The target is the addiction module toxin RelE from Betaproteobacteria.

Target sequence: MTTSESTPSQRGPYGLLFLPQAWDEWRALDGSIRKALKSLLIKRLVHPHAPGSALKDELAGLYKIKLLRHGIRLTYRVDDGVLVVIVFCVGKREGALAYRITLVRLKQAKAAGNGLALKSASA

Starting nanobody, numbered sequentially along the chain: QLQLVESGGGLVQAGGSMRLSCAASGTISRYEIGWHRQAPGKQRELVAKIIGLKPTYDDSVKGRFTISRDNTKNTVYLQMNSLKVEDTAVYYCAARDTFDPDEVYWGQGTQVTVSS

In silico complex, binder last:
């Protein structure tokens, strides 16, 4: 009887939160870059599990967004339990550096557990 | 542009329960939604907020109030249990853009009166 042709947005769009370091990076972006990233994030928050943007190896389960013209990379994790996207890193960086920073922060977040203070616009 | 309308307020005896609703004129899923209250002579204060499905509560209401949302109905709820006289206030719904803290939309408020 039930066919699993699920509607992709039955739960979304997701909310948006930042690691403290990623929030500082977000606030430091040039305004035009932040506006462009906002447009991409708004779309991504509808369907945050984007296979073409998935990270690999030790970052499996995380995703990326790029502004190729500007050399900007943003990395994030999805928490389906509370329907939020958590930004780990954002800024003008080479890809390898962005992913290394993300890995360091992922390990720190795992060590901190529930003690990590996440950020939103309502600081 | 976004319009918010609160409903569900009224008179209730202490110890009672009441559920507030905040209906939005458009999609609210990306917004942080908060319930605030203002008692006579006091400043408006945050009571509860929700982003995604992650709630946060003021200490004065923890364990008694539950915030929830239904994105398919563009509505946020505040279930208030074990009400006290000090919960008497006008309750306001607010929607804040997660990207821009200056973009905030407020409802007109709904009165909650808790009698002893």

All structures and binding changes described here are computed predictions, not experimental observations.

## Step 1: Asparagine at 29

The first variant has asparagine in place of Ser29, in the binder's CDR1. Predicted verdict: a much better binder than the starting design. Both residues rest against target Pro13, but asparagine adds a hydrogen bond to the backbone of target Tyr14, probably because its amide reaches farther than serine's hydroxyl. The gain comes although binder Asp97 loses its salt bridge to target Lys38. Asn29 is carried forward.

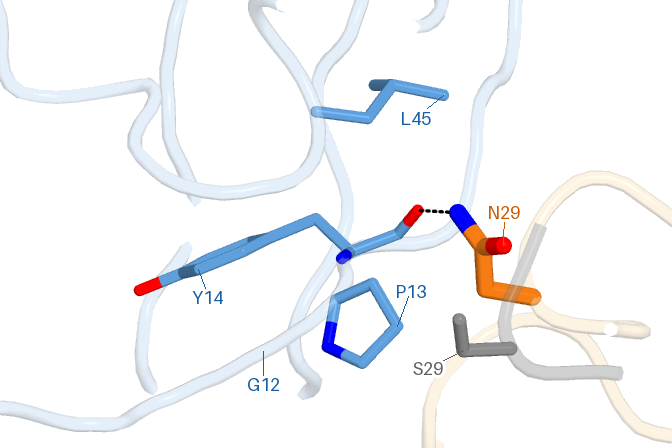
Asparagine (orange) in place of binder Ser29 (gray), with target Pro13, Tyr14 and Leu45 in blue. Each close-up shows one of several predicted models, with close polar atoms joined by dashes; some don't hold up in repeat predictions, and the text doesn't count them.

## Step 2: Lysine at 98

Here we assess lysine in place of Thr98, in the binder's CDR3, and predicted binding is far weaker than for the best design so far. Threonine hydrogen-bonds to the backbone of target Leu16 and touches target Leu16 and Phe18. Lysine still touches Leu16 but bonds to the backbone of target Tyr14 instead, while binder Asn29 loses its own bond there. The long side chain seems to overshoot, and Thr98 stays.

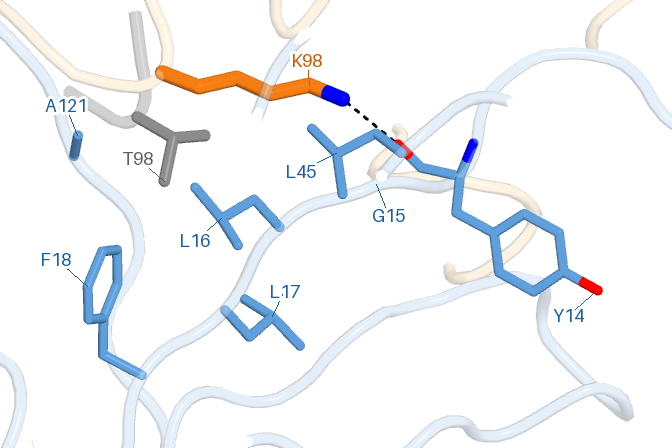
Lysine in place of binder Thr98, near target Tyr14, Leu16 and Phe18.

## Step 3: Proline at 51

The takeaway for proline in place of Ile51, in the binder's CDR2: modelled binding deteriorates sharply. Isoleucine lies against target Gly15 and Leu17, whereas the proline variant cannot be placed reliably on the target. Proline restricts the backbone and lacks an amide hydrogen, so it may distort the loop. Ile51 is retained.

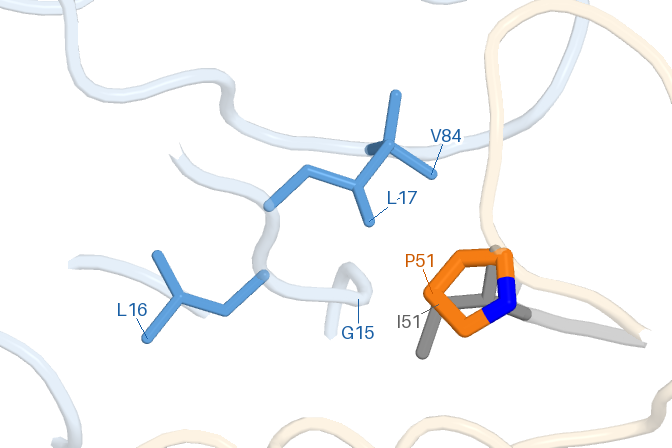
Proline in place of binder Ile51, near target Gly15, Leu17 and Val84.

## Step 4: Tryptophan at 52

Next comes tryptophan in place of Gly52, also in the binder's CDR2. Predicted verdict: a severely impaired binder. Glycine only grazes target Gly15, Val82, Leu83 and Val84, and with tryptophan no dependable complex emerges. Light contact need not mean spare room, and the large ring probably does not fit. Gly52 stays.

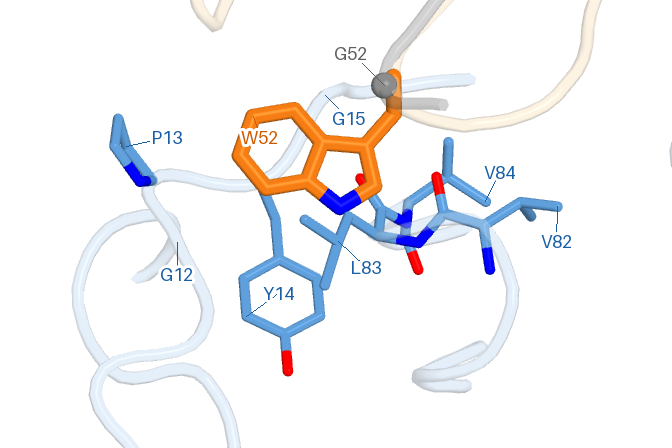
Tryptophan in place of binder Gly52, overlaid on the earlier design's pose, with target Gly15, Val82, Leu83 and Val84.

## Step 5: Leucine at 29

With leucine in place of binder Asn29, computed binding is much weaker than that of the best design so far. Leucine still touches target Pro13, but its side chain cannot hydrogen-bond to the backbone of target Tyr14, which likely explains the drop. Gains elsewhere, including hydrogen bonds from binder Glu32 to target Ser120 and Ser122, do not compensate. Asn29 is kept.

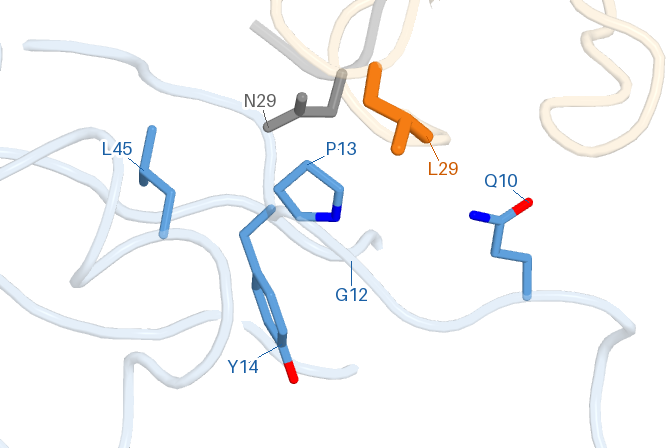
Leucine in place of binder Asn29, beside target Pro13 and Tyr14.

## Step 6: Serine at 51

For serine in place of binder Ile51, the upshot is that predicted binding falls steeply. The variant has no trustworthy bound arrangement. A small polar side chain is presumably a poor substitute for isoleucine's hydrophobic bulk against target Gly15 and Leu17. The mutation is dropped.

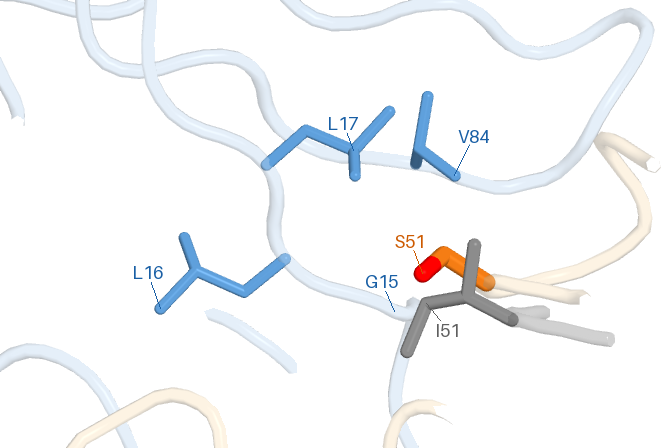
Serine in place of binder Ile51, near target Gly15, Leu17 and Val84.

## Step 7: Leucine at 51

Now take leucine in place of binder Ile51. Predicted verdict: an improved binder. Leucine gives up target Gly15 but stays against target Leu17. Elsewhere, binder Asn29 settles against target Tyr14, and binder Phe99 against target Phe18. Moving the side chain's branch point preserves its hydrophobic character and may let the other loops sit more snugly. Leu51 is carried forward.

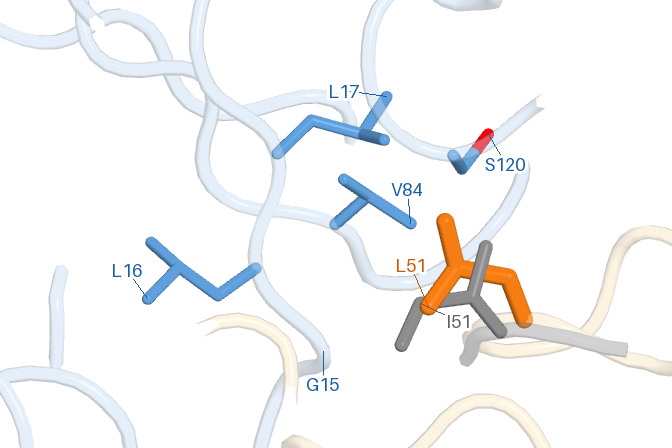
Leucine in place of binder Ile51, near target Gly15, Leu17 and Val84.

## Step 8: Leucine at 54, valine at 99

This variant has leucine in place of Lys54 in the binder's CDR2 and valine in place of Phe99 in CDR3, and is expected to bind more weakly than the best design so far. Leucine touches target Val82, as lysine does. Valine keeps target Phe18, Trp26 and Lys38 but loses Leu16, Leu41 and Ile42, and neighbouring binder Thr98 lets go of target Leu16 and Phe18. An underfilled pocket is a plausible cause, though this step cannot separate the mutations. Neither is kept.

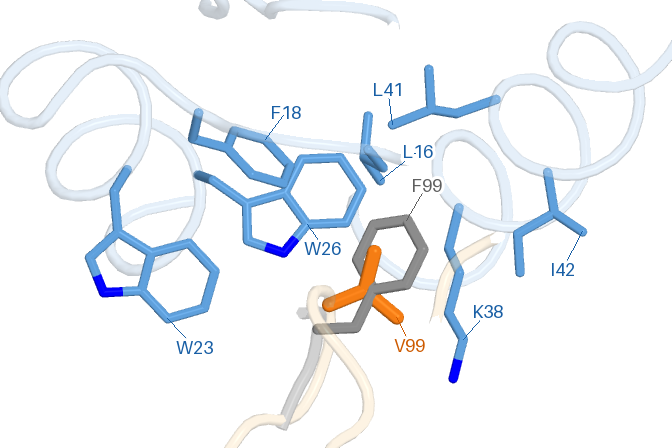
Valine in place of binder Phe99, among target Leu16, Phe18, Trp26, Lys38, Leu41 and Ile42.

## Step 9: Methionine at 29, valine at 53

The takeaway for methionine in place of binder Asn29, with valine in place of Leu53 in CDR2: predicted binding worsens greatly. No reliable pose is found. Methionine lacks the amide that bonds to target Tyr14. Shorter, β-branched valine may disturb Leu53's backbone hydrogen bond with target Val82 and its packing against target Val82 and Leu83. Either could contribute, and both are dropped.

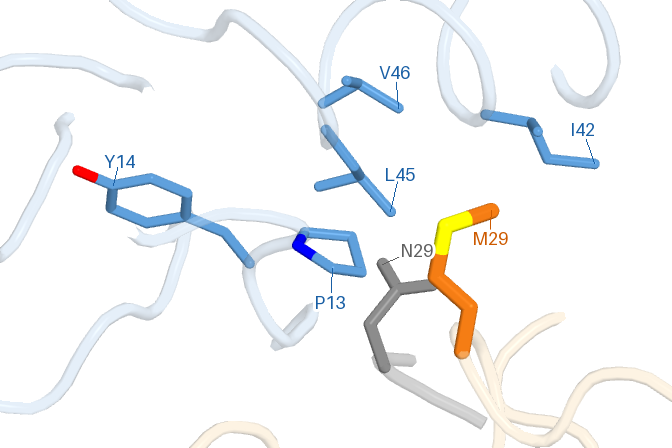
Methionine in place of binder Asn29, near target Pro13, Tyr14 and Leu45.

## Step 10: Lysine at 51

Consider lysine in place of binder Leu51. Predicted verdict: a much poorer binder. Leucine rests on target Leu17, but lysine finds no consistent partner, and the nanobody sits differently on the target. A charge is probably costly to bury against this hydrophobic part of the strand. Leu51 stays.

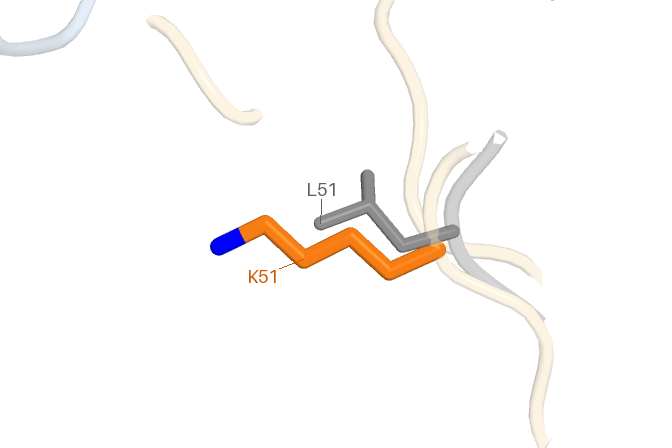
Lysine in place of binder Leu51, with the earlier binder overlaid on the variant's pose and no target residue near enough to draw.

## Step 11: Valine at 98

Here we assess valine in place of binder Thr98, and modelled binding is far weaker than for the best design so far. Valine has nearly threonine's shape, with a methyl replacing the hydroxyl. It still touches target Leu16 but loses the hydrogen bond to that backbone and the contact with target Phe18. Binder framework residue Asn71 also leaves target Pro13. The comparison suggests that the hydroxyl matters, and Thr98 is retained.

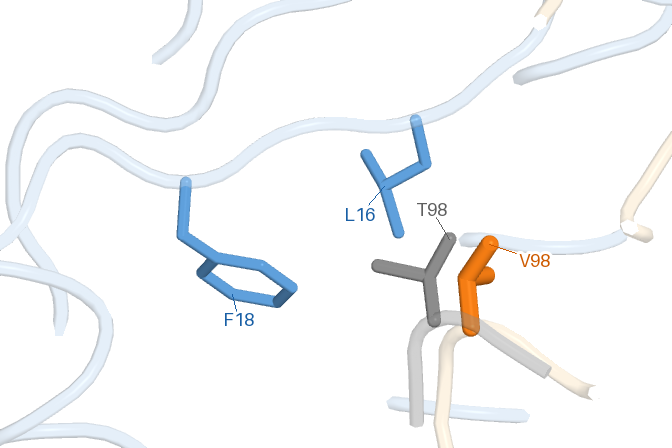
Valine in place of binder Thr98, beside target Leu16 and Phe18.

## Step 12: Tryptophan at 30

For tryptophan in place of Arg30, in the binder's CDR1, the upshot is that predicted binding declines. Arginine touches target Ile42 but holds its positive charge near target Lys38. Tryptophan removes that repulsion and reaches target Leu45 as well, so the local contacts do not explain the result. Binder Thr98, however, loses its hydrogen bond to target Leu16, perhaps because the bulky ring shifts the fit. The mutation is set aside.

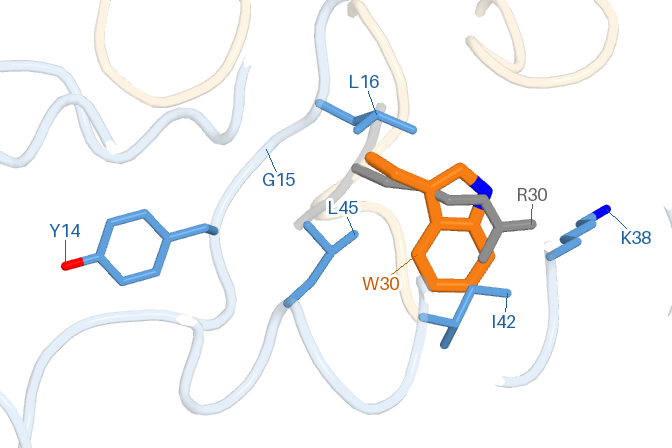
Tryptophan in place of binder Arg30, near target Lys38, Ile42 and Leu45.

## Step 13: Alanine at 54, aspartate at 98

Next come alanine in place of binder Lys54 and aspartate in place of binder Thr98. Predicted verdict: a greatly impaired binder. The complex is too uncertain to read new contacts from. Alanine removes most of the side chain that lies on target Val82, while aspartate brings a negative charge and no hydroxyl toward target Leu16 and Phe18. Their separate effects are unknown, and neither is kept.

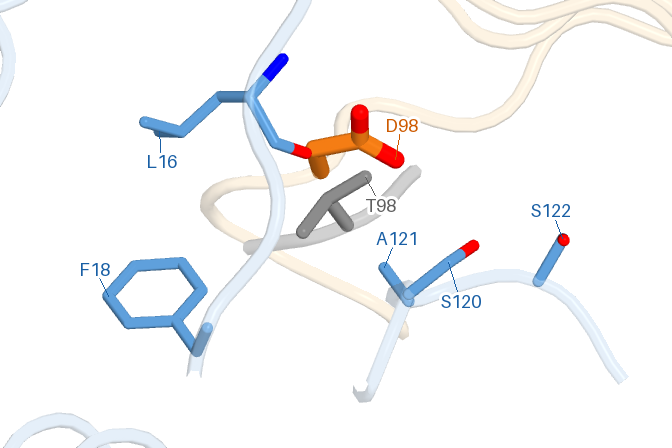
Aspartate in place of binder Thr98, near target Leu16, Phe18 and Ala121.

## Step 14: Aspartate at 99

With aspartate in place of binder Phe99, computed binding is far weaker than that of the best design so far. Phenylalanine occupies a pocket between the target's strand residues Leu16 and Phe18 and its helical Trp26, Lys38, Leu41 and Ile42. The aspartate variant finds no convincing position. A small charged group probably suits this oily pocket poorly, even with a lysine nearby. Phe99 stays.

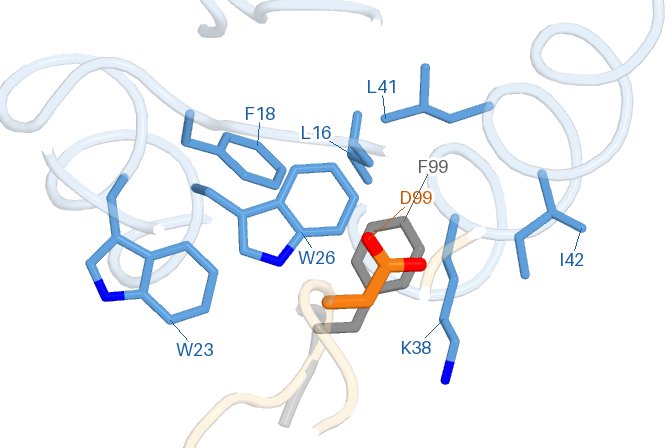
Aspartate in place of binder Phe99, overlaid on the earlier design's pose, with target Phe18, Trp26, Lys38 and Leu41.

## Step 15: Tyrosine at 30, serine at 98

The takeaway for tyrosine in place of binder Arg30, with serine in place of binder Thr98: predicted binding improves. Tyrosine removes the positive charge near target Lys38 and lies against target Ile42 and Leu45. Serine gives up target Phe18 but keeps the hydrogen bond to the backbone of target Leu16. The pair thus gains the helix contact seen with tryptophan while preserving that bond, which may explain the benefit. Neither mutation can be credited alone, and both are carried forward.

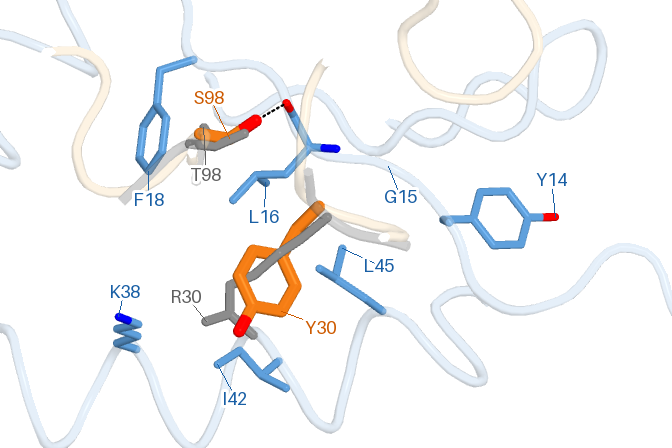
Tyrosine in place of binder Arg30 and serine in place of binder Thr98, with target Leu16, Phe18, Lys38, Ile42 and Leu45.

## Step 16: Valine at 99

Now take valine in place of binder Phe99 on its own. Predicted verdict: a much weaker binder. Valine no longer reaches target Leu41 and Ile42, and binder Tyr30 loses target Leu45. A new hydrogen bond from valine's backbone to target Trp26 does not offset this, nor does the restored salt bridge from binder Asp97 to target Lys38. The pocket appears to need size as well as hydrophobicity. Phe99 is retained.

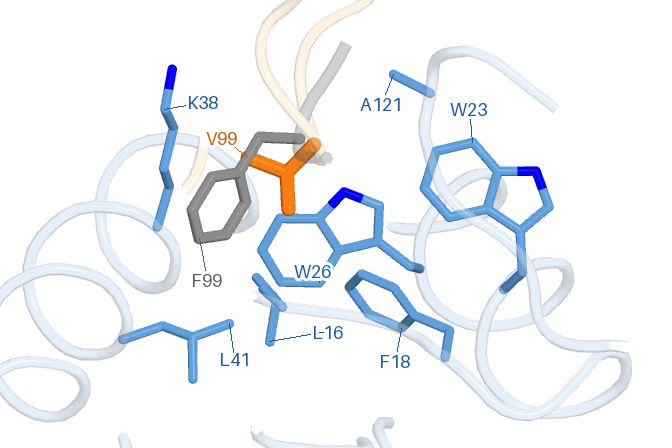
Valine in place of binder Phe99, among target Leu16, Phe18, Trp26, Lys38 and Leu41.

## Step 17: Aspartate at 99, revisited

We assess aspartate in place of binder Phe99 again, now alongside Tyr30 and Ser98, and expected binding is far weaker than for the best design so far. As in step 14, no reliable complex emerges. The new neighbours apparently do nothing to make a charge acceptable in the hydrophobic pocket. The mutation is dropped.

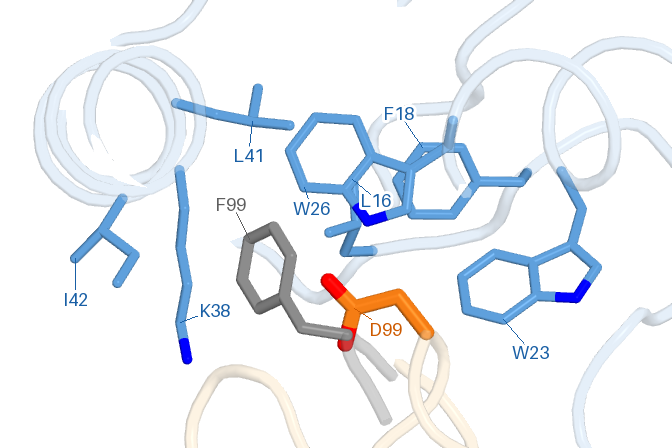
Aspartate in place of binder Phe99, overlaid on the earlier design's pose, with target Leu16, Trp26, Lys38 and Ile42.

## Step 18: Arginine at 54, leucine at 99

For arginine in place of binder Lys54, with leucine in place of binder Phe99, the upshot is that modelled binding deteriorates sharply. Arginine keeps the contact with target Val82, and leucine reaches most of the pocket but misses target Leu41. Binder Asn29 loses its hydrogen bond to target Tyr14, while binder Asp97 regains its salt bridge to target Lys38. Poorer filling and the lost bond may be responsible, but neither mutation is isolated. Both are discarded.

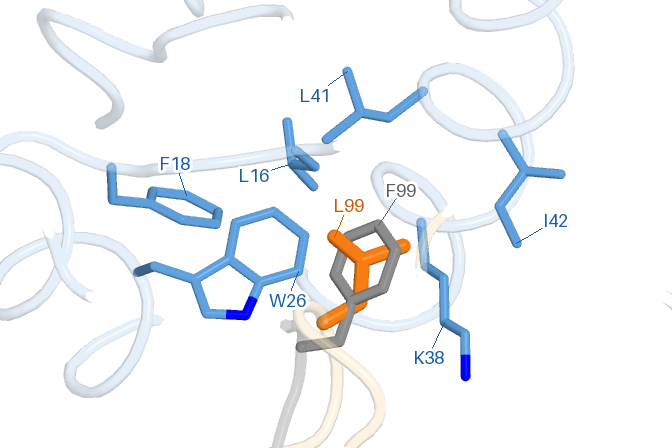
Leucine in place of binder Phe99, among target Leu16, Phe18, Trp26, Lys38, Leu41 and Ile42.

## What this target wants

The best design overall comes from step 15. It carries the mutations to Asn29, Tyr30, Leu51 and Ser98, and is predicted to bind far better than the start.

Final sequence: QLQLVESGGGLVQAGGSMRLSCAASGTINYYEIGWHRQAPGKQRELVAKILGLKPTYDDSVKGRFTISRDNTKNTVYLQMNSLKVEDTAVYYCAARDSFDPDEVYWGQGTQVTVSS

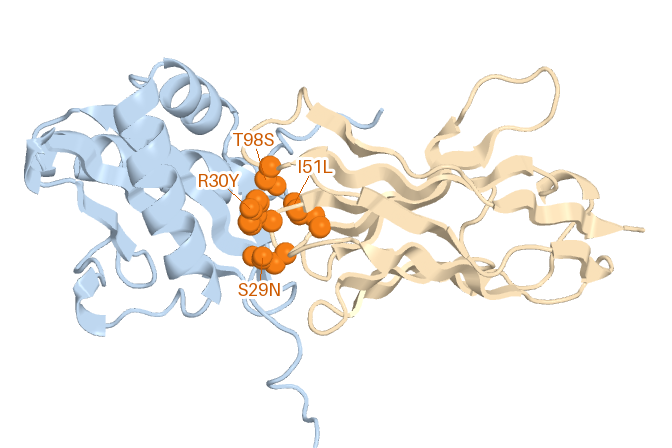
The final complex, with the target pale blue, the binder pale orange and side chains that differ from the start as orange spheres.

The predictions favor a binder that combines hydrophobic packing with hydrogen bonds to the target's backbone. At binder position 99 they favor phenylalanine, filling the pocket between strand and helices. At 51 they favor a branched hydrophobic residue against target Leu17, with leucine ahead of isoleucine. The polar anchors are asparagine at 29, bonding to the backbone of target Tyr14, and a small hydroxyl residue at 98, bonding to that of target Leu16. Tyrosine at 30 suits target Ile42 and Leu45, at least when paired with serine at 98.

In the binder's CDR2, the best design keeps Gly52 small and the backbone of Leu53 paired with target Val82. Binder Leu53 and Lys54 change only alongside other mutations, so their own preferences remain open.

The predictions disfavor proline, serine or lysine at binder position 51, tryptophan at 30 or 52, hydrophobic replacements at 29, loss of the hydroxyl at 98, and smaller or charged residues at 99. They also do not reward gaining the salt bridge to target Lys38 at the expense of pocket filling or these backbone hydrogen bonds.